The target is a GNAT family N-acetyltransferase from Actinomycetes.

Target sequence: MTRFSSPRKLQKSDRREGFSSGAPELDDWFVRFAWENQAANNATTYVTYHGERVAGFYSVTMAAVAQDNAPERLAARRPTQIPCILLARLAVDTEFKGNGLGWSLLRDALRRAYQISESIGAAAVLVHCRDEGAKSFYLYHGDFLQSPVEELHLMVPMKALRRYAE

Starting minibinder sequence: NEENEEKLEDIILDLEILLNKFSHIRKDVIEKGDKEKLEYVKIFAPKFIKAIEEFNEVAKYLPEEDLKEPRELITKIKKDIFELIQEM

Predicted structure:
């Protein structure tokens, strides 16, 4: 049975080279820019390990969504710019795919986003999917609504995430 | 009553999420031929049944005009599920 560590914040000492998710742009960002962005407080990255290797990661930051780009249920009675937490990136190393790690990272990200929203204003979690495969993953494994304007943009109201904080 | 109105808003949100899930399953199965996705009907149908049960409880305490939207959502979800069952 494959064991993965609980996600924790990226540290400067974490070895990221060799991470390969099948999405080179995600890999390049993780290896080259994740620490810089965390140190500058642009995004927070969480990593999970198998043994001595990073097996997967996700990153979160603050964002806003124009009211017109949000599902009507979420947009109603909200400001023109809806405050959101962006799940900007989520990746699993190809060596560890098929073990449910992607779902585990998503669950951790949603739980953490809900906890953050208890301290700051955030109406939803936002995902910008890179393709239809990523979109399918989020729709089946999360409680996301689709943007009426951007087919690959998904949102889940923070209210729907209360159960993840348990 | 205000407590039941809040519960209804939560139920409507749950129903909108479920409609999105079943509509996506329908697209994958019926339009794309991806019958492996039928397994998600088994995962989400119990959540839909629970949402209906919760709706029936709060509906007893709410005026009829407030019940139109959730009933329309339930009808749409039932239609998607019915079509999907034919593919199983």
């Amino acid at each position: 049975m494959t064991r993965f560590s609980s996600p924790r914040k990226l540290q400067k000492s974490d070895r990221r080279e060799g991470f390969s998710s099948g999405a080179p742009e995600l890999d390049d960002w993780f290896v080259r820019f994740a620490w810089e962005n965390q140190a500058a407080n642009n995004a927070t990255t969480y990593v999970t390990y198998h043994g001595e290797r990073v097996a997967g990661f996700y990153s979160v930051t603050m964002a806003a969504v124009a009211q017109d780009n949000a599902p009507e249920r979420l947009a109603a009675r909200r400001p023109t710019q809806i405050p959101c937490i962006l799940l900007a990136r989520l990746a699993v190393d190809t060596e560890f795919k098929g073990n449910g790690l992607g779902w585990s990272l998503l669950r951790d990200a949603l739980r953490r986003a809900y906890q953050i929203s208890e301290s700051i204003g955030a109406a939803a979690v936002l995902v910008h999917c890179r393709d239809e495969g990523a979109k399918s993953f989020y729709l089946y494994h999360g409680d996301f609504l689709q943007s009426p304007v951007e087919e690959l943009h998904l949102m889940v109201p923070m209210k729907a995430l209360r159960r993840y904080a348990e | 009553n205000e407590e039941n109105e809040e519960k209804l808003e939560d139920i409507i949100l749950d129903l909108e999420i479920l409609l999105n899930k079943f509509s996506h399953i329908r697209k994958d199965v019926i339009e794309k031929g991806d019958k492996e996705k039928l397994e998600y009907v088994k995962i989400f149908a119990p959540k839909f049944i629970k949402a209906i049960e919760e709706f029936n409880e709060v509906a007893k305490y709410l005026p009829e005009e407030d019940l139109k939207e959730p009933r329309e959502l339930i009808t749409k979800i039932k239609k998607d599920i019915f079509e999907l069952i034919q593919e199983m």

All structures and changes in binding described here are computed, and none has been confirmed by measurement.

## Step 1: L13A and I25M

Each step modifies the parent sequence, the best design so far, which is replaced only when a variant improves on it. Here L13A and I25M alter the binder's first helix, where Leu13 rests against target Pro157 and Ala160, and Ile25 against target Tyr140. Relative to the parent sequence, the variant is predicted to bind far worse. No reliable binding arrangement emerges. Alanine may leave a nonpolar gap, although the methionine could also contribute.

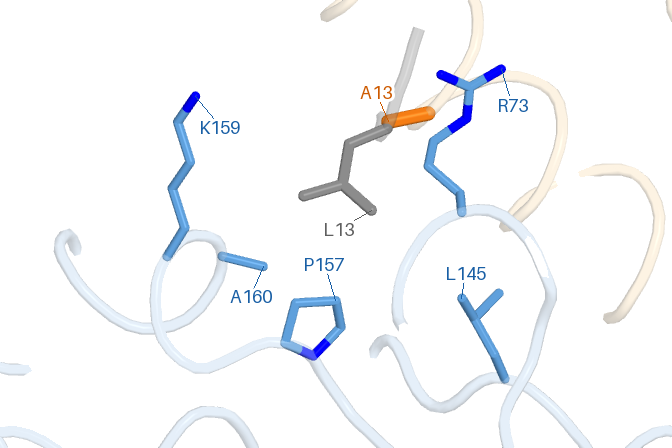
L13A is shown near target Pro157 and Ala160, with the old side chain gray, the new one orange and target residues blue. Only one of the repeated predictions is pictured each time, with dashes for its possible hydrogen bonds; the text follows the consensus of the predictions, so the two can differ.

## Step 2: E16T and N20G

E16T removes a glutamate that lies along target Arg73 and forms a salt bridge with it, while N20G removes a side chain touching target Leu145. This form of the binder is expected to grip about as tightly, and the parent sequence stands. Thr16 only grazes Arg73 and Leu145, and Gly20 makes no lasting contact, suggesting that neither original side chain is essential.

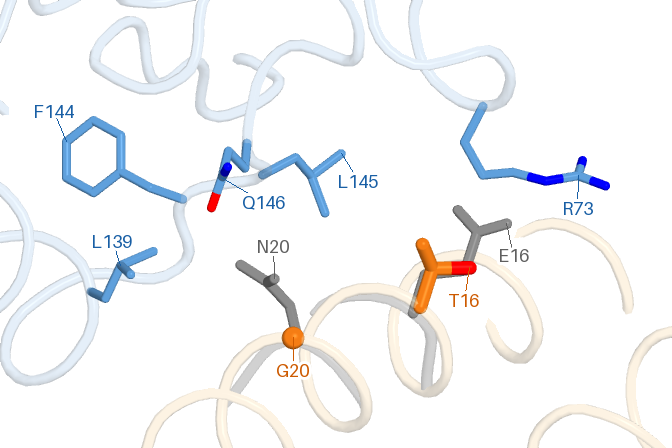
E16T and N20G are shown with target Arg73 and Leu145.

## Step 3: E9T and E16Q

E9T and E16Q neutralize two glutamates in the first helix: Glu9, which brushes target Lys159, and Glu16, paired with target Arg73. With both in place, the modelled target is engaged worse than by the parent sequence. Thr9 still brushes Lys159, while Gln16 merely skims Leu145. Since losing Glu16 is tolerated in step 2, the cost may come from removing both negative charges near basic target residues.

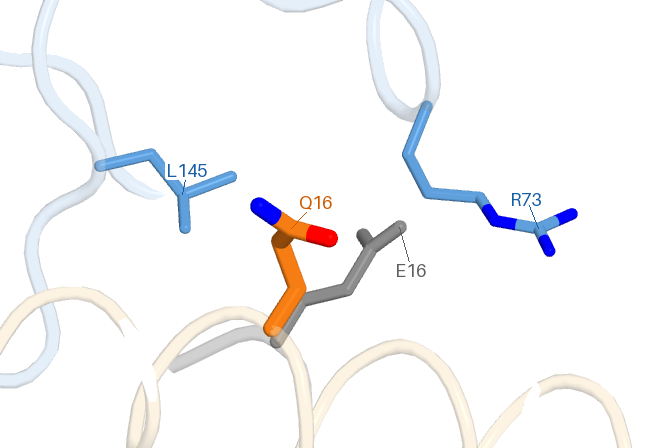
E16Q is shown with target Arg73 and Leu145.

## Step 4: L13I and F44L

L13I reshapes the side chain against target Pro157 and Ala160, and F44L replaces a second-helix ring lying against target Tyr140. Predicted binding is far worse than for the parent sequence. The complex cannot be placed with confidence. Both substitutions remain hydrophobic, so shape probably matters at one or both sites.

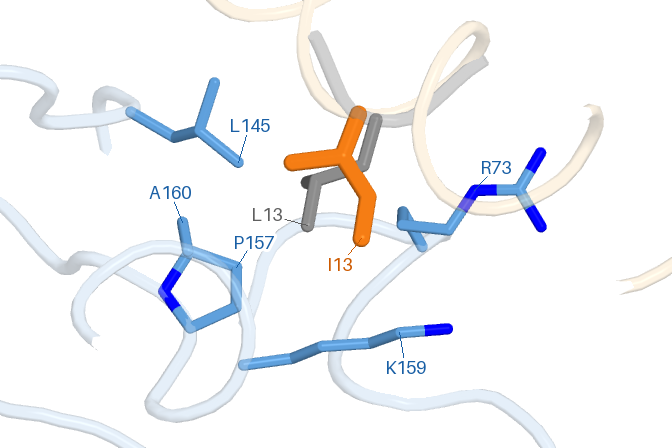
L13I is shown with target Pro157, Lys159 and Ala160.

## Step 5: I25E and Y40A

I25E and Y40A change residues in the binder's first and second helices that both contact target Tyr140. This form is predicted to grip less tightly. Its placement is uncertain, but adding a charge and deleting an aromatic ring plausibly spoils the nonpolar surroundings of that tyrosine.

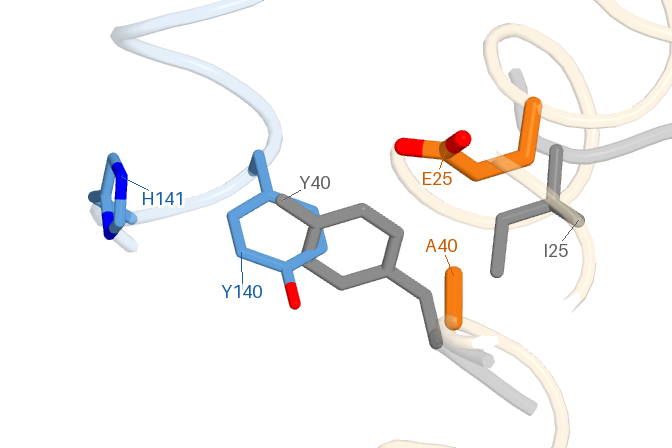
Y40A and I25E are shown with target Tyr140 and His141.

## Step 6: I17R and K21W

I17R replaces an isoleucine nestled against target Asp143 and Leu145. K21W replaces a lysine that forms a salt bridge with Asp143 and hydrogen bonds to the backbone of target Leu139 and Gly142. With these substitutions, computed engagement is far poorer, and no dependable complex results. Tryptophan cannot reproduce the lysine's charged network, and arginine may fit badly at a packing position.

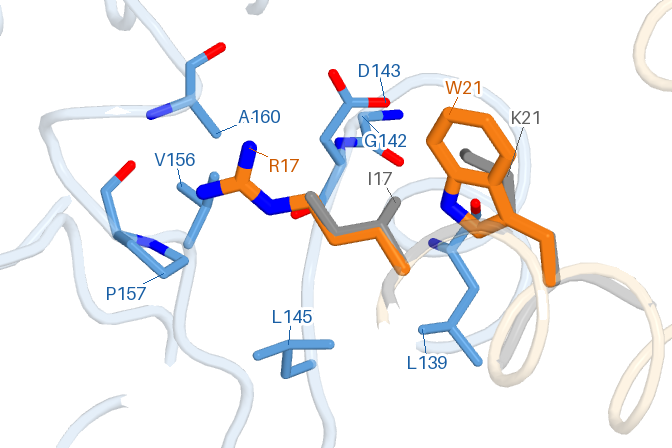
K21W and I17R are shown near target Leu139, Gly142, Asp143 and Leu145, with the variant laid onto the earlier design's pose.

## Step 7: N20D and K27P

N20D puts a charge where Asn20 meets target Leu145, and K27P replaces a lysine in marginal contact with target Glu151. Relative to the parent sequence, the variant is expected to bind far worse. Its position on the target is unresolved. Proline lacks a backbone hydrogen bond donor and may distort the first helix, though the aspartate is not tested separately.

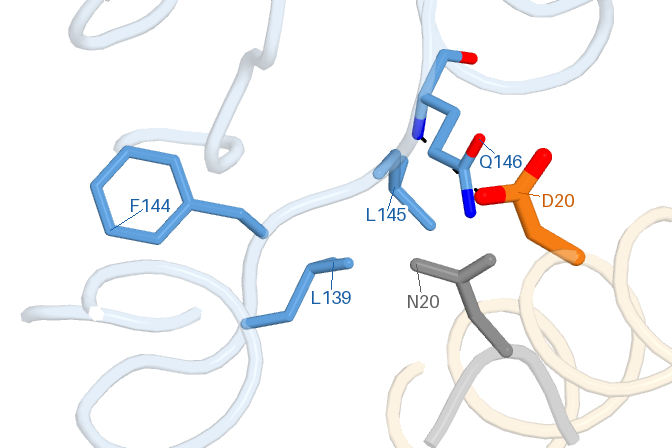
N20D is shown with target Leu139, Phe144, Leu145 and Gln146.

## Step 8: E16W and I17L

E16W exchanges the partner of target Arg73 for a large aromatic residue, and I17L rearranges the side chain against target Asp143 and Leu145. The predicted grip is about as tight, so the parent sequence is retained. Trp16 spreads over target Arg73, Leu74, Leu145 and Pro157, while Leu17 preserves the isoleucine's contacts. Binder Leu13 shifts from Pro157 to Lys159. The added packing may be offset by lost polar links, including those from binder Lys21 to Asp143 and binder His24 to Ser136.

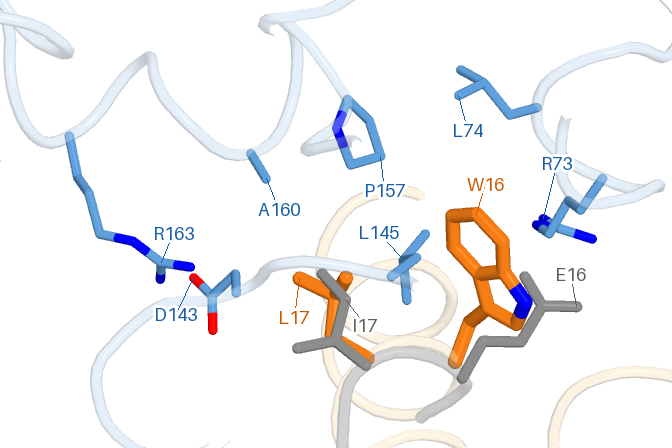
E16W and I17L are shown with target Arg73, Leu74, Asp143, Leu145 and Pro157.

## Step 9: D10Y and I25F

D10Y removes salt bridges to target Lys159 and Arg162, and I25F enlarges a side chain contacting target Tyr140. With this pair, the target is predicted to be engaged less well. Tyr10 lies against Arg162 but cannot pair with its charge. Phe25 still meets Tyr140, whereas binder Phe44 no longer does. Lost electrostatic attraction and crowding around the tyrosine are both plausible causes.

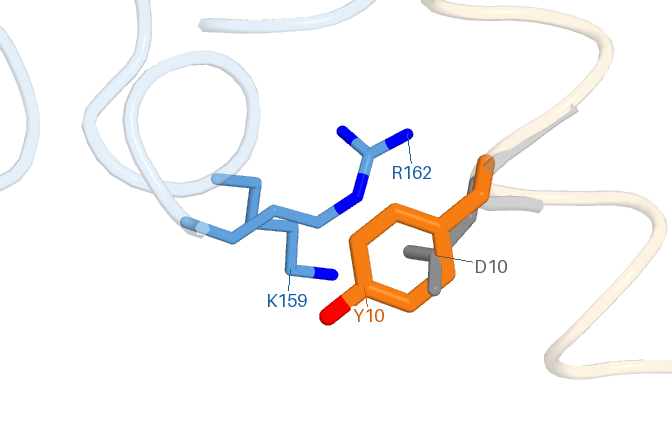
D10Y is shown with target Lys159 and Arg162.

## Step 10: E9I and K21S

E9I replaces the glutamate at the edge of target Lys159, while K21S shortens the lysine linked to target Leu139, Gly142 and Asp143. Modelled binding is far worse than for the parent sequence. No trustworthy arrangement is found. Serine is probably too short to reach the lysine's partners, although the lost charge at binder position 9 may also matter.

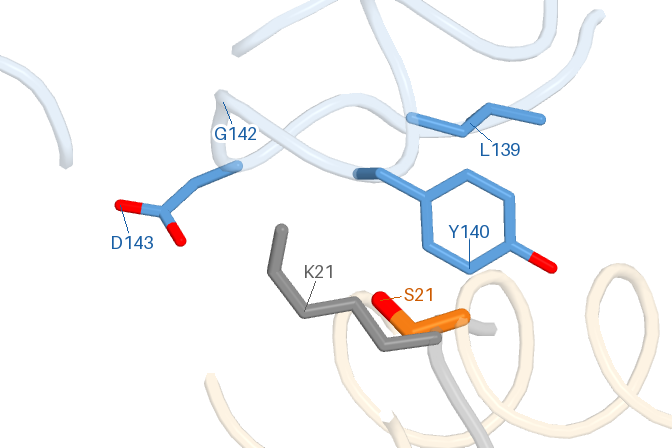
K21S is shown with target Leu139, Gly142 and Asp143.

## Step 11: E9D and N20T

E9D shortens the acidic side chain grazing target Lys159, and N20T alters the residue against target Leu145. This form is predicted to grip far more tightly and becomes the parent sequence.

Asp9 forms salt bridges with target Arg73 and Lys159, plus a hydrogen bond to Arg73 involving the backbone. Thr20 lightly touches Leu139 and the Phe144 to Gln146 loop. Binder Leu13 gains contact with Lys159 and binder His24 with Lys135, while binder Ile17 leaves Leu145 and binder Glu69 releases Arg73. The shorter acid may be better placed between the target's positive charges, though its effect cannot be separated from that of Thr20.

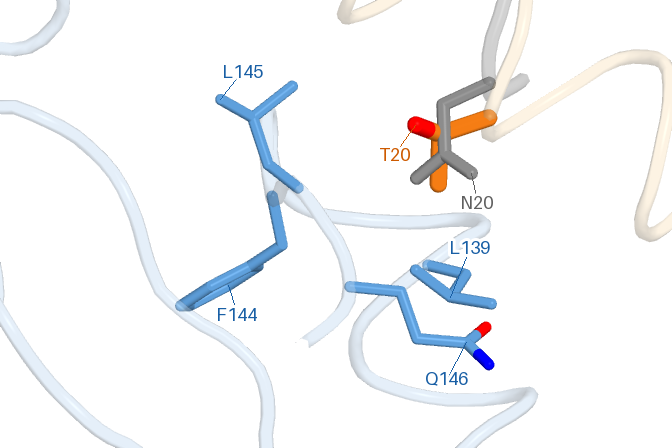
N20T is shown with target Leu139, Phe144, Leu145 and Gln146.

## Step 12: I12V and L13A

I12V trims a residue just reaching target Arg73, and L13A trims one now seated against Arg73, Lys159 and Ala160. With both in place, predicted engagement is far worse than by the parent sequence. Val12 settles against Arg73, but Ala13 scarcely reaches it. Binder Asp9 loses its hydrogen bond to Arg73 and its bridge to Lys159, suggesting that the leucine's bulk helps position the neighboring charge pairs.

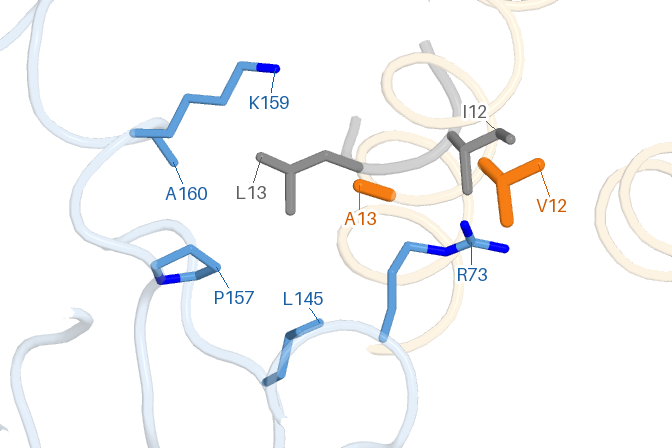
L13A and I12V are shown with target Arg73, Lys159 and Ala160.

## Step 13: L13A and T20E

L13A, at the site contacting target Arg73, Lys159 and Ala160, is combined with T20E, where threonine skims the loop around target Leu145. The variant is expected to bind far worse than the parent sequence. Glu20 lies against Leu145, but Ala13 has no persistent contact, and binder Asp9 loses the same links as in step 12. This recurrence implicates the alanine, without clearing the glutamate.

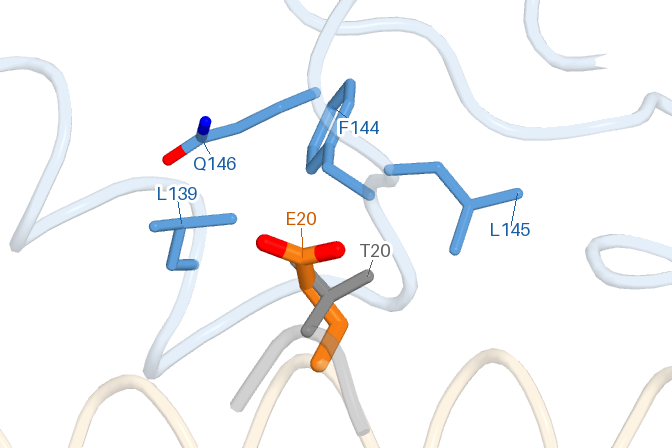
T20E is shown with target Leu139, Phe144, Leu145 and Gln146.

## Step 14: T20N and H24N

T20N restores asparagine beside the target's Leu145 loop. H24N replaces a ring that hydrogen bonds to target Ser136 and fits against Lys135, Leu139 and Tyr140. The computed grip is far weaker. Asn20 hydrogen bonds to the backbone of target Phe144, while Asn24 retains Leu139 and makes a backbone hydrogen bond with Tyr140. These bonds apparently cannot compensate for losing the histidine's broad contact, the threonine, or both.

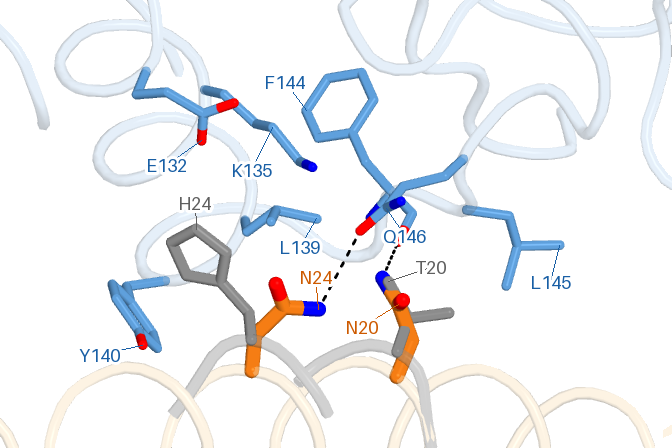
H24N and T20N are shown with target Lys135, Leu139, Tyr140 and Phe144.

## Step 15: L13F and K27G

L13F enlarges the residue against target Arg73, Lys159 and Ala160, and K27G removes a positive charge close to target Lys135. With these substitutions, the modelled target is engaged worse. Phe13 reaches target Leu145 and Pro157 but leaves Lys159, binder Asp9 loses its hydrogen bond to Arg73, and Gly27 makes no stable contact. The ring may shift the helix, or glycine may destabilize it, outweighing any relief from charge repulsion.

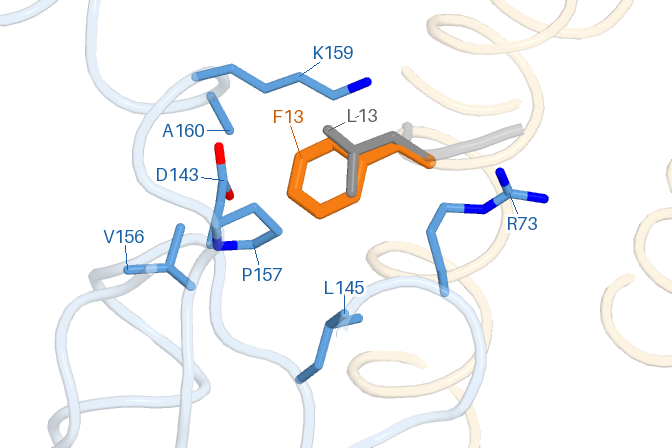
L13F is shown with target Arg73, Leu145, Pro157 and Ala160.

## Step 16: D10Y and L13I

D10Y removes a salt bridge to target Lys159, while L13I changes the branching of the residue against Arg73, Lys159 and Ala160. Relative to the parent sequence, predicted binding is worse. Tyr10 rests on target Lys159 and Arg162, and Ile13 loses Arg73, as does the hydrogen bond from binder Asp9. As in step 9, aromatic packing seems a poor replacement for charge pairing, although the isoleucine may share responsibility.

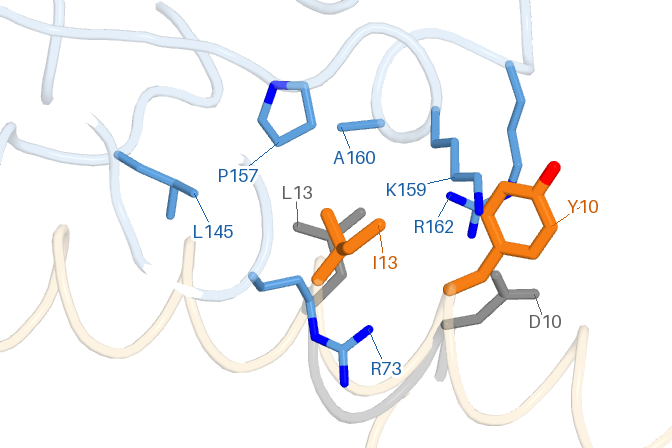
L13I and D10Y are shown with target Arg73, Lys159, Ala160 and Arg162.

## Step 17: D28Q and K37H

D28Q replaces a first-helix aspartate hydrogen bonded to target Tyr140, and K37H replaces a second-helix lysine lying against that tyrosine. This form is expected to grip far more tightly and becomes the parent sequence.

His37 both packs against Tyr140 and hydrogen bonds to it, while Gln28 hydrogen bonds to target Glu132. Binder Lys27 gains a salt bridge to Glu132, and binder Thr20 settles onto Leu145. The substitutions may cooperate, with histidine taking over the bond to the tyrosine while neutral glutamine approaches an acid that aspartate would repel.

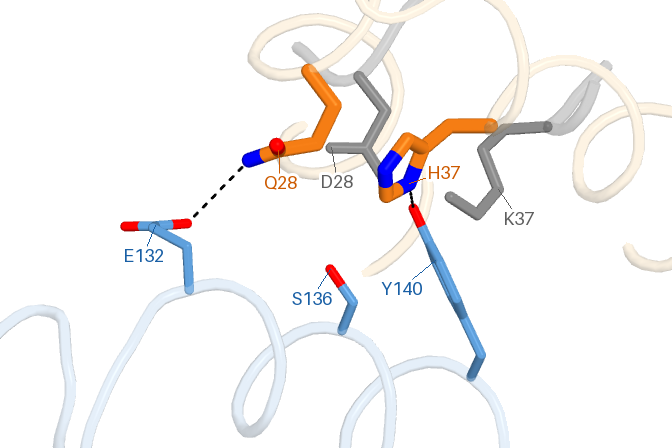
D28Q and K37H are shown with target Glu132, Ser136 and Tyr140.

## Step 18: I17V and F44H

I17V shortens the residue against target Asp143, and F44H puts a polar ring where phenylalanine meets target Tyr140. With both in place, the target is predicted to be engaged worse, and the parent sequence is kept. Val17 contacts Asp143 and Leu145, while His44 maintains packing on Tyr140 and hydrogen bonds to its backbone. These contacts do not explain the decline, though burying a polar ring may be costly.

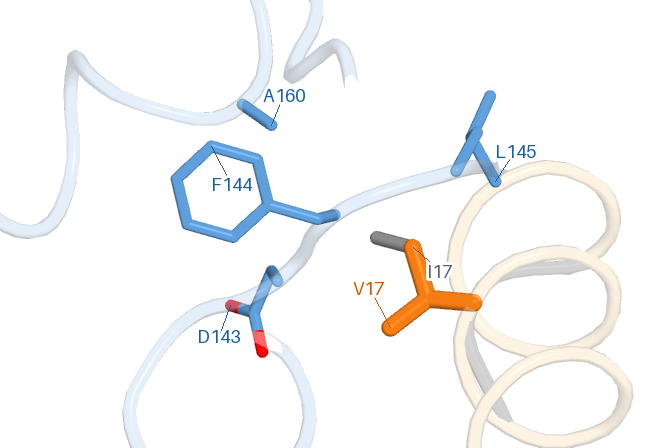
I17V is shown with target Asp143 and Leu145.

## What the predictions favor

The best design carries E9D, N20T, D28Q and K37H. Its interface is modelled with confidence, and it is predicted to bind far better than the starting design.

Final sequence: NEENEEKLDDIILDLEILLTKFSHIRKQVIEKGDKEHLEYVKIFAPKFIKAIEEFNEVAKYLPEEDLKEPRELITKIKKDIFELIQEM

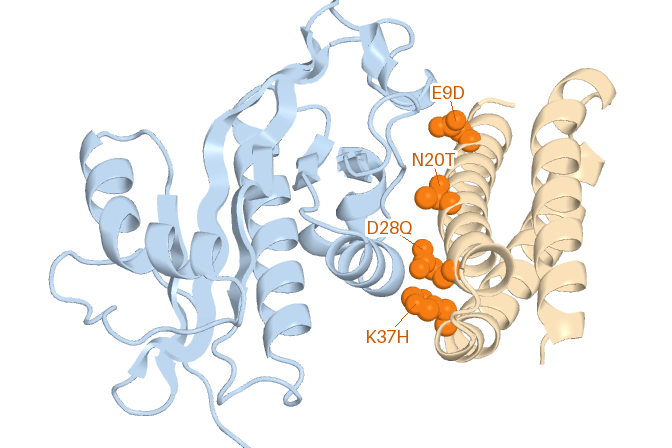
The final complex is shown with the target pale blue, the binder pale orange and side chains differing from the start as orange spheres.

Because the substitutions come in pairs, preferences at individual positions remain inferences. At the target's basic patch of Arg73, Lys159 and Arg162, the predictions favor aspartates at binder positions 9 and 10, with leucine at 13 packing against Arg73, Lys159 and Ala160. Position 16 is more permissive, accommodating threonine or tryptophan in the starting background.

Along the target's central loop, they favor isoleucine or leucine at binder position 17, threonine at 20 beside Leu145, and lysine at 21 to reach Asp143 and the nearby backbone. Target Tyr140 is best served by an enclosure of binder His24, Ile25, His37, Tyr40 and Phe44, combining nonpolar packing with histidine hydrogen bonds to Tyr140 and Ser136. Binder Lys27 and Gln28 complement the neighboring target Glu132.

The predictions argue against resizing or rebranching binder Leu13, replacing Lys21, trading Asp10 for an aromatic residue, placing proline or glycine at 27, and stripping rings from the enclosure around target Tyr140 or adding a charge at 25.